Target, a DUF6378 domain-containing protein: MEVKEILEQREQTHGTFEEQSSISQTLKHTLGKYSYKLTPQQREAMQMIMHKQARILAGDPNVKDHWVDIAGYATLVAKELKE

Starting antibody Fv: VH: QVQLVQSGAEVKKPGASVKVSCKASGYTFGFYSISWVRQAPGQGLEWMGVIIGPLNTYYAQKLQGRVTMTTDTSTSTAYMELRSLRSDDTAVYYCARYDWGELDVWGQGTTVTVSS VL: DIQMTQSPSSLSASVGDRVTITCRASEDILKALSWYQQKPGKAPKLLIYAADRLQTGVPSRFSGSGSGTDFTLTISSLQPEDFATYYCQQGDLDTTFGQGTKLEIK

Computed backbone of the complex, before any changes:
């Protein structure tokens, strides 16, 4: 499979890289003033969740793995927290 | 290793334009924004603007109309173009990775000299 | 448009001294404040983020404090390599730096 064909297939499911980065970085900026509340690990998880939200909005929102990935990152943080 | 590597020094005449490149490596380019900061000789840091994804830019008010910031995601490279150069644009120009409001990784700087 | 005012503009100190540099924001920025160190001919280096958190690899003699409008950078025991210019920065999209504080050897 040609590299061009692989990239075009990803654009159908994920949106263009430009759209993804613009959406995710805008979300991150909106929340940035309050980021002092987050540990480095929580910042990373939040960034990955916003990246997945960007893929959903820029691409195909019916891709199950995007939604599963959001749950995964949230769970990684929750596992480190005390009841 | 996260790195920003800038293009080499430039000497320009008043009225010309300069385009400085900033090549990123060691991280996923679209996960972070690029801010540009300049420093005139003997002076402090002056923020020029930020590109928060290829579709969104925000420029310092005093540079509106003279500056354009772009990215090429295929090469992980950010660009800053400053037009209608004046002698007081002589400075070292830095790119920096913008993350959560922080400039956590800086390029080595590009000296731009504007002289007749 | 948030203005950041540093104090003092310059400071002379000896190795081993405790040094304090202050930064005042013209409006409430919560803890969205970073500190940078710049040595002559070099790019700035992030020292402190979120007002009081040390960046990876920064010696523990550096500390930050404050919230709202008033912030402080402290060097608890000055070393020869700490002679540099220090900048505070508020980190909104409309980024603003303080004018800088030059720390010189006495």

The site is a mostly helical stretch of the target from Phe17 to His51. The VH loops meet Glu18, Ser22, Gln25, Thr26, Lys28 and Arg43, and reach as far as Met48, Met50 and His51. VL lies against His29, Lys33, Tyr34, Tyr36 and Arg43.

Antibody residues are marked VH or VL and numbered sequentially along each chain; unmarked residues belong to the target. Each variant is made from the best design so far, called the template. All structures and outcomes here come from computer prediction, and none has been confirmed by experiment.

Problem 1. VH Leu55, in CDR-H2, rests against Ser22 and also hydrogen-bonds to it through the backbone. What does VH L55Q do?

Solution. By the model, the variant is about as likely to bind as the template, which stays. VH Gln55 finds no lasting partner, and VH Thr73 leaves Phe17. These contacts at the edge of the site appear to contribute little.

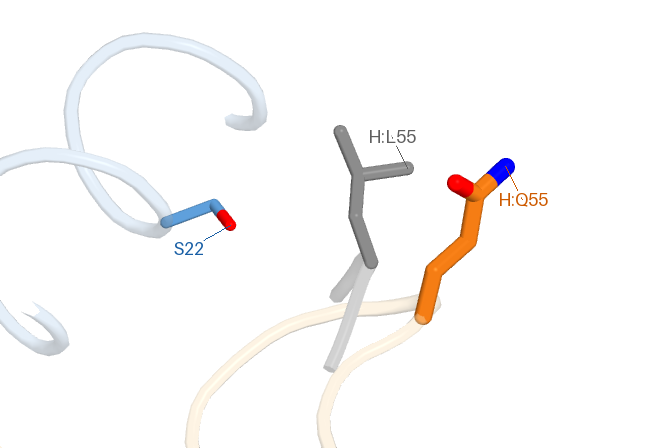
VH L55Q beside target Ser22, with the old side chain gray, the new one orange and the target's residues blue. Only one of the repeated predictions is pictured each time, with dashes for its possible hydrogen bonds; the discussion ignores those that don't recur across predictions.

Problem 2. VH Gly101, in CDR-H3, has no consistent contact with the target. How does VH G101T fare?

Solution. The model finds this variant more likely to bind, and it becomes the template. VH Thr101 sits against Gly32, while VH Ser33 adds a backbone hydrogen bond to Gln25 and now touches and hydrogen-bonds to His29. A glycine leaves room on a helix surface, and threonine probably fills it. The branched side chain may also steady the loop.

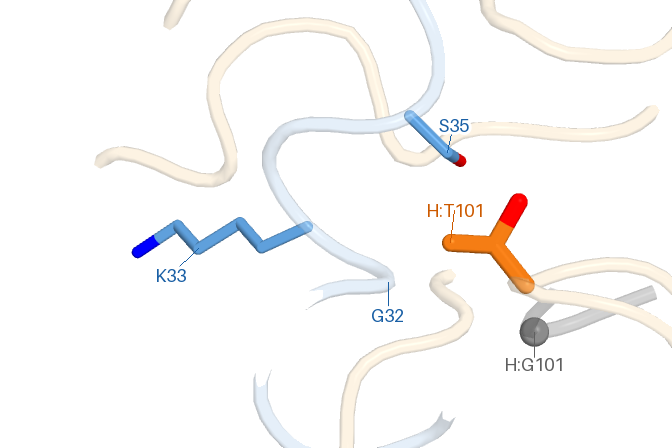
VH G101T with target Gly32, Lys33 and Ser35.

Problem 3. VH Ile52, in CDR-H2, lies against Gln25 and His29. What follows from VH I52R?

Solution. The predicted chance of binding hardly moves, so the template is kept. VH Arg52 touches His29 and hydrogen-bonds to it, but no longer packs against Gln25. VH Ser33 gives up its own hold on His29, and VH Trp100 reaches Met46. The arginine seems to trade existing contacts for others of similar value.

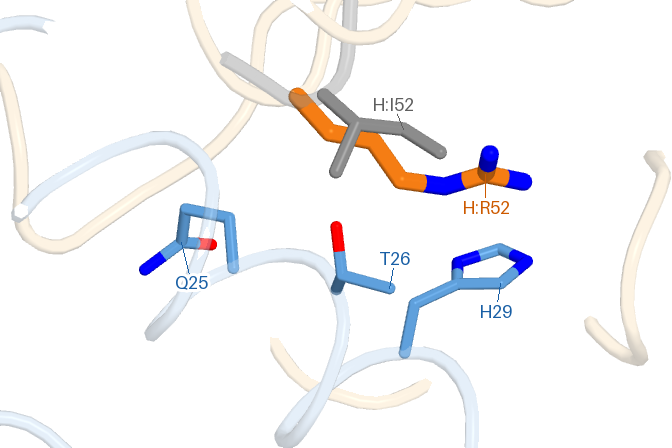
VH I52R with target Gln25, Thr26 and His29.

Problem 4. VH Ile52 still covers Gln25 and His29, and its neighbour VH Gly53 only grazes Ser22. What happens when VH I52V and VH G53R are made together?

Solution. The pair leaves the design less likely to bind, by the model, and is set aside. VH Val52 touches Gln25, Thr26 and His29, VH Arg53 forms a salt bridge with Glu18, and VH Tyr32 gains hydrogen bonds to Gln25 and Gln47. However, VH Phe31 and VH Ser33 lose their backbone bonds to Gln25, and VH Pro54 leaves Glu18. The new salt bridge may come at the price of shifted loops, though neither replacement can be blamed separately.

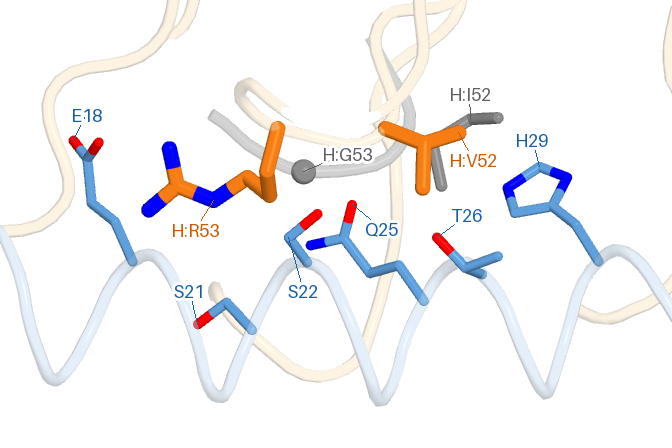
VH I52V and VH G53R with target Glu18, Ser21, Ser22, Gln25, Thr26 and His29.

Problem 5. With VH Ile52 packed against Gln25 and His29 as before, what is the effect of VH I52L?

Solution. Binding becomes more likely, by the model, and this variant is the new template. VH Leu52 keeps the same partners, so the visible changes lie elsewhere. VH Tyr98 takes over from VH Ser33 in hydrogen-bonding to His29, and VL Asp92 meets Lys33 in a salt bridge. Leucine branches farther from the backbone than isoleucine, and that shape may let both chains settle more closely onto the target.

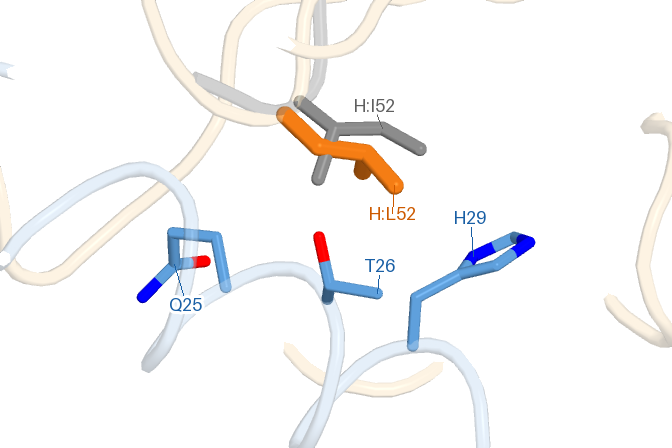
VH I52L with target Gln25, Thr26 and His29.

Problem 6. VH Phe31, in CDR-H1, lies on Met48 and His51 and makes backbone hydrogen bonds to Gln25 and Lys28. VH Trp100, in CDR-H3, spans Lys28, Ser35, Arg43 and Met50. How does the design respond to VH F31D with VH W100L?

Solution. It is far less likely to bind, by the model, and the template stands. VH Asp31 keeps the backbone bonds and His51 but loses Met48. VH Leu100 touches Lys28, Gly32, Arg43 and Gln47, leaving Ser35 and Met50. The salt bridge from VH Asp99 to Lys28 also goes, as do the hydrogen bonds from VH Ser33 to Gln25 and VH Tyr98 to His29. Large rings probably cover the methionines better than these smaller side chains can, but the share of each replacement is unknown.

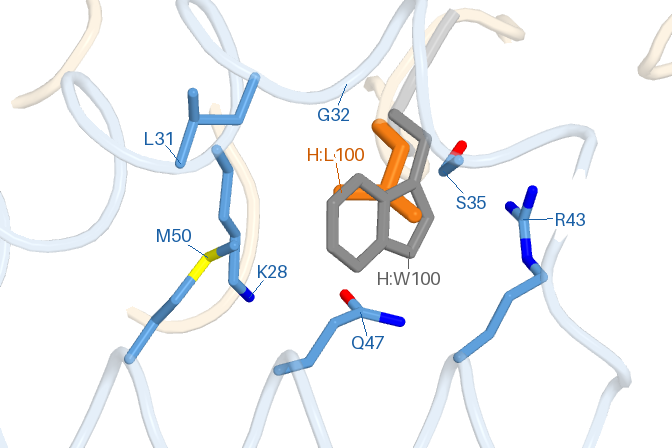
VH W100L with target Lys28, Gly32, Ser35, Arg43, Gln47 and Met50.

Problem 7. VH Gly53 brushes Ser21 and Ser22, and VL Ile29, in CDR-L1, brushes Lys33. What comes of combining VH G53E and VL I29Y?

Solution. The modelled likelihood of binding falls steeply, and neither replacement is kept. The variant cannot be placed reliably on the target, so there are no new contacts to interpret. Glutamate may crowd the helix where glycine fitted, or tyrosine may distort CDR-L1; both explanations are guesses.

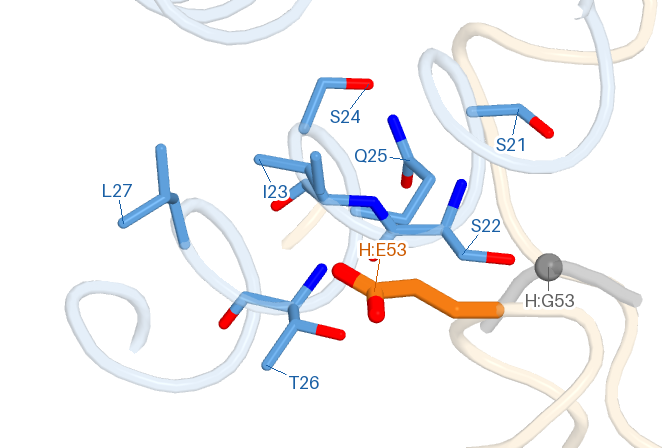
VH G53E laid onto the template's pose, with target residues Ser21 through Leu27.

Problem 8. VH Asp99, in CDR-H3, forms a salt bridge with Lys28. What does VH D99S change?

Solution. This variant is less likely to bind, by the model, and is dropped. VH Ser99 makes only a glancing contact with Lys28, and the rest of the interface holds. A short, neutral side chain cannot balance the lysine's charge, so the missing salt bridge is the likely cause.

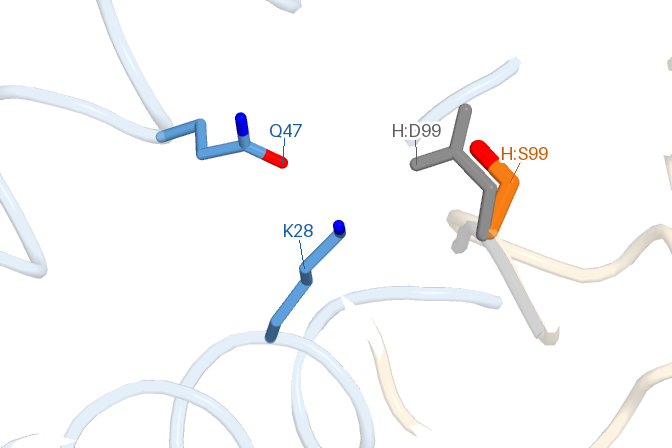
VH D99S with target Lys28 and Gln47.

Problem 9. VH Tyr32, in CDR-H1, lightly touches Gln25, Lys28 and Gln47. How does VH Y32P compare with the template?

Solution. The model rates the two about equally likely to bind, and the template remains. VH Pro32 has no stable contact, and the loop rearranges. VH Phe31 gives up Met48 and its backbone bonds to Gln25 and Lys28, instead meeting Phe17 and bonding to Ser21. VH Phe29 takes over on Met48. The new arrangement seems to compensate for the old, with an aromatic ring still covering the methionine.

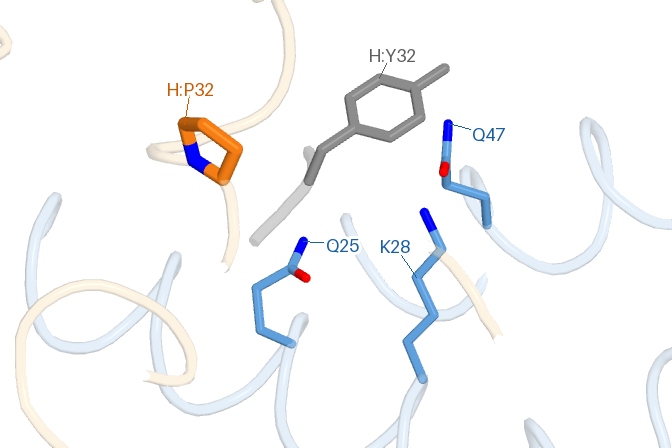
VH Y32P with target Gln25, Lys28 and Gln47.

Problem 10. VH Gly30, in CDR-H1, skims Phe17, Ser21, Ser24 and Gln25. VL Arg53, in CDR-L2, hydrogen-bonds to the backbone of Tyr36 and Leu38, and lies near the like-charged Arg43. What is the result of VH G30F with VL R53T?

Solution. By the model, binding is less likely, so the template is unchanged. VH Phe30 packs against Phe17, Ser21 and His51, while VH Thr73 loses Phe17. VL Thr53 makes no persistent contact. The arginine's hydrogen bonds may be worth more than relief from charge repulsion, or the new ring may fit awkwardly. The paired replacements leave this open.

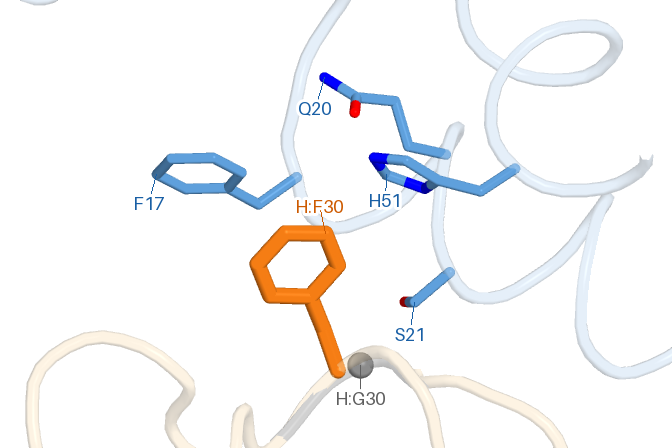
VH G30F with target Phe17, Gln20, Ser21 and His51.

Problem 11. VH Ser33, in CDR-H1, hydrogen-bonds to Gln25 through both side chain and backbone. What does VH S33N do?

Solution. It makes the design much less likely to bind, by the model, and is not carried forward. VH Asn33 still hydrogen-bonds to Gln25 and now presses against it, but the backbone bond is gone. So modest a change in contacts does not fully explain the drop. The space may simply be too tight for asparagine.

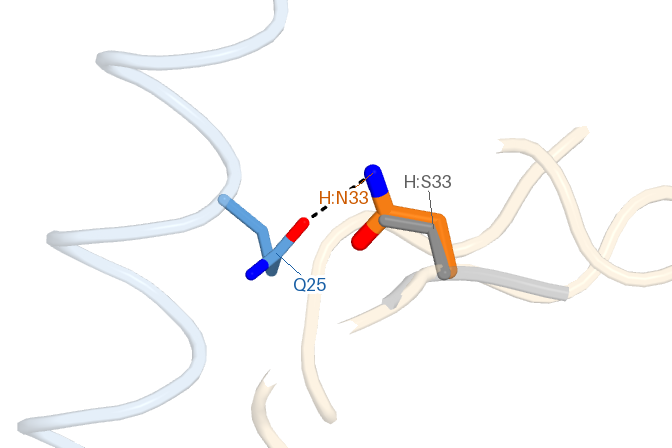
VH S33N with target Gln25.

Problem 12. Starting again from VH Ser33 and its hydrogen bonds to Gln25, how does VH S33L fare?

Solution. The model judges this variant far less likely to bind, and serine stays. VH Leu33 touches Gln25 without hydrogen-bonding to it. VH Leu52 loses Gln25, VH Tyr98 loses its bond to His29, and the salt bridge between VH Asp99 and Lys28 breaks. Since a polar and a nonpolar replacement both do badly, size is the probable common cause.

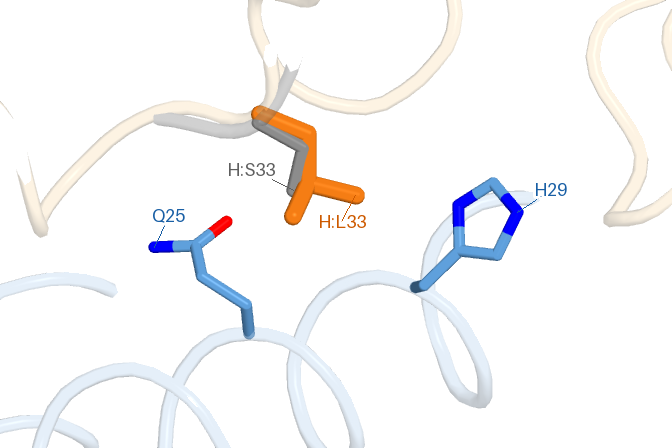
VH S33L with target Gln25 and His29.

Problem 13. VH Pro54, in CDR-H2, rests on Glu18, and VL Leu93, in CDR-L3, makes a backbone hydrogen bond to His29. What follows from VH P54A together with VL L93S?

Solution. The resulting variant is more likely to bind, by the model, and becomes the template. VH Ala54 stays on Glu18 and adds a backbone hydrogen bond to Ser21. VH Leu52 extends to Thr26 and VH Thr73 to Glu18, while VL Ser93 has no regular contact. Alanine has the backbone NH that proline lacks and allows more freedom, which could bring CDR-H2 closer to the helix. Neither replacement is tried alone, so the gain belongs to the pair.

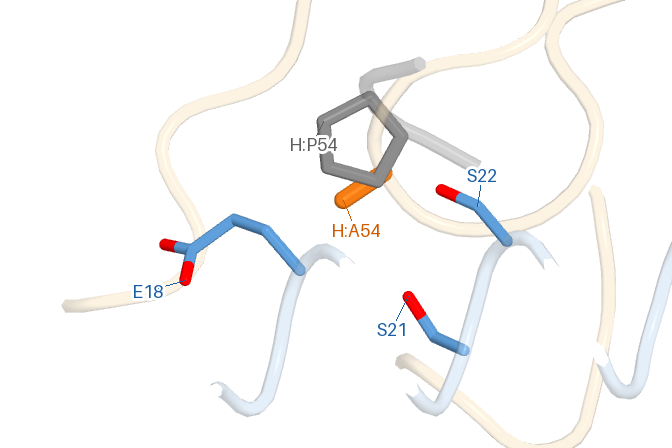
VH P54A with target Glu18, Ser21 and Ser22.

Problem 14. VL Asp28, in CDR-L1, is only just in contact with Lys33. What is the effect of VL D28N?

Solution. The variant is neither more nor less likely to bind, by the model, and the template is retained. VL Asn28 makes a backbone hydrogen bond to Lys33, which needs no particular side chain. The negative charge here seems dispensable, perhaps because VL Asp92 already pairs with that lysine.

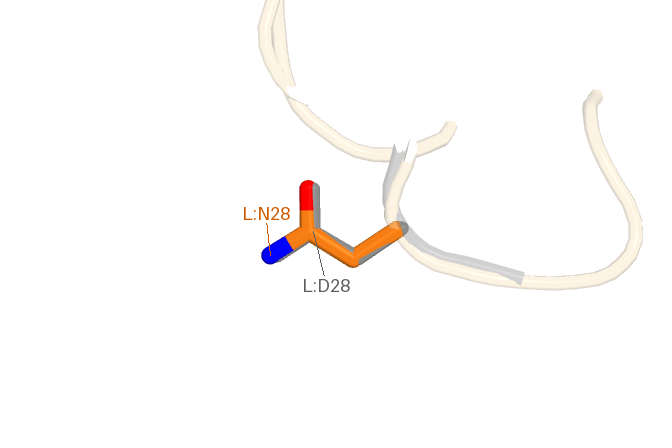
VL D28N, with no target residue near enough to be drawn.

Problem 15. VL Ile29 grazes Lys33, and the framework residue VL Tyr49 lies against Arg43. What happens with VL I29L and VL Y49L?

Solution. The predicted likelihood of binding stays about level, and the template is kept. VL Leu29 grazes Lys33 as before, VL Leu49 hardly reaches Arg43, and VH Ser33 loses its backbone bond to Gln25. The tyrosine's contact is probably secondary, since VH Trp100 and VH Glu102 also engage Arg43.

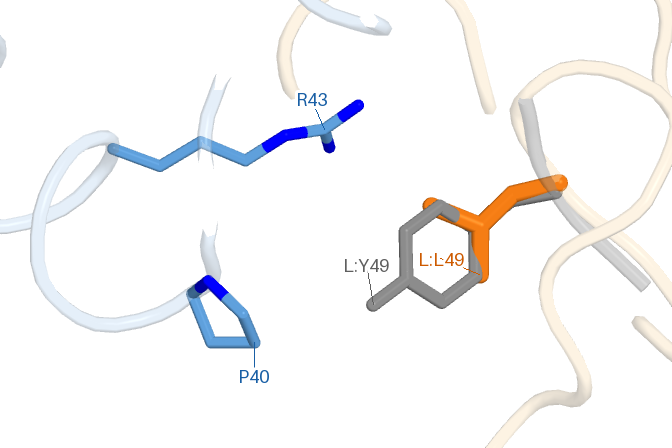
VL Y49L with target Pro40 and Arg43.

The best design overall is the variant from Problem 13, carrying VH G101T, VH I52L, VH P54A and VL L93S. By the model it is far more likely to bind than the starting antibody, and its interface is predicted with confidence.

Final design: VH: QVQLVQSGAEVKKPGASVKVSCKASGYTFGFYSISWVRQAPGQGLEWMGVILGALNTYYAQKLQGRVTMTTDTSTSTAYMELRSLRSDDTAVYYCARYDWTELDVWGQGTTVTVSS VL: DIQMTQSPSSLSASVGDRVTITCRASEDILKALSWYQQKPGKAPKLLIYAADRLQTGVPSRFSGSGSGTDFTLTISSLQPEDFATYYCQQGDSDTTFGQGTKLEIK

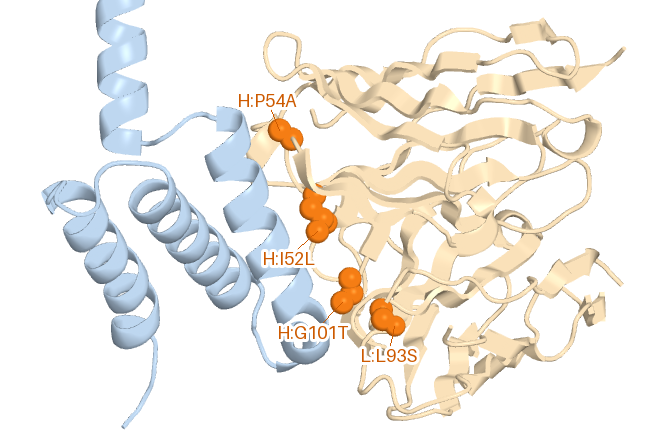
The whole final complex, with the target pale blue, the antibody pale orange and the side chains that differ from the start as orange spheres.

The predictions favor a binder that fits closely along the helix bearing Gln25, Lys28, His29 and Gly32. The clearest preferences are a small serine at VH 33 to hydrogen-bond with Gln25, an aspartate at VH 99 to pair with Lys28, leucine at VH 52 over Gln25 and His29, and threonine at VH 101 against Gly32. Evidence from paired replacements also supports aromatic rings at VH 31 and VH 100, near Met48 and Met50, and alanine at VH 54 together with serine at VL 93.

Around this core, the favored design has VH Tyr98 bonded to His29, acidic VH Glu102 and VL Asp92 facing Arg43 and Lys33, and VL Leu30 against Tyr34 and Tyr36, although none of these positions is varied. VH 32 and 55 and VL 28 and 49 tolerate the replacements tried, with no predicted gain.

The predictions argue against enlarging VH Ser33, removing the charge of VH Asp99, or replacing both aromatic rings at once. Large side chains in place of VH Gly30 or VH Gly53, and the loss of VL Arg53, also call for caution, though each appears only alongside another replacement. On this target, an added contact seems to help only when the surrounding fit is preserved.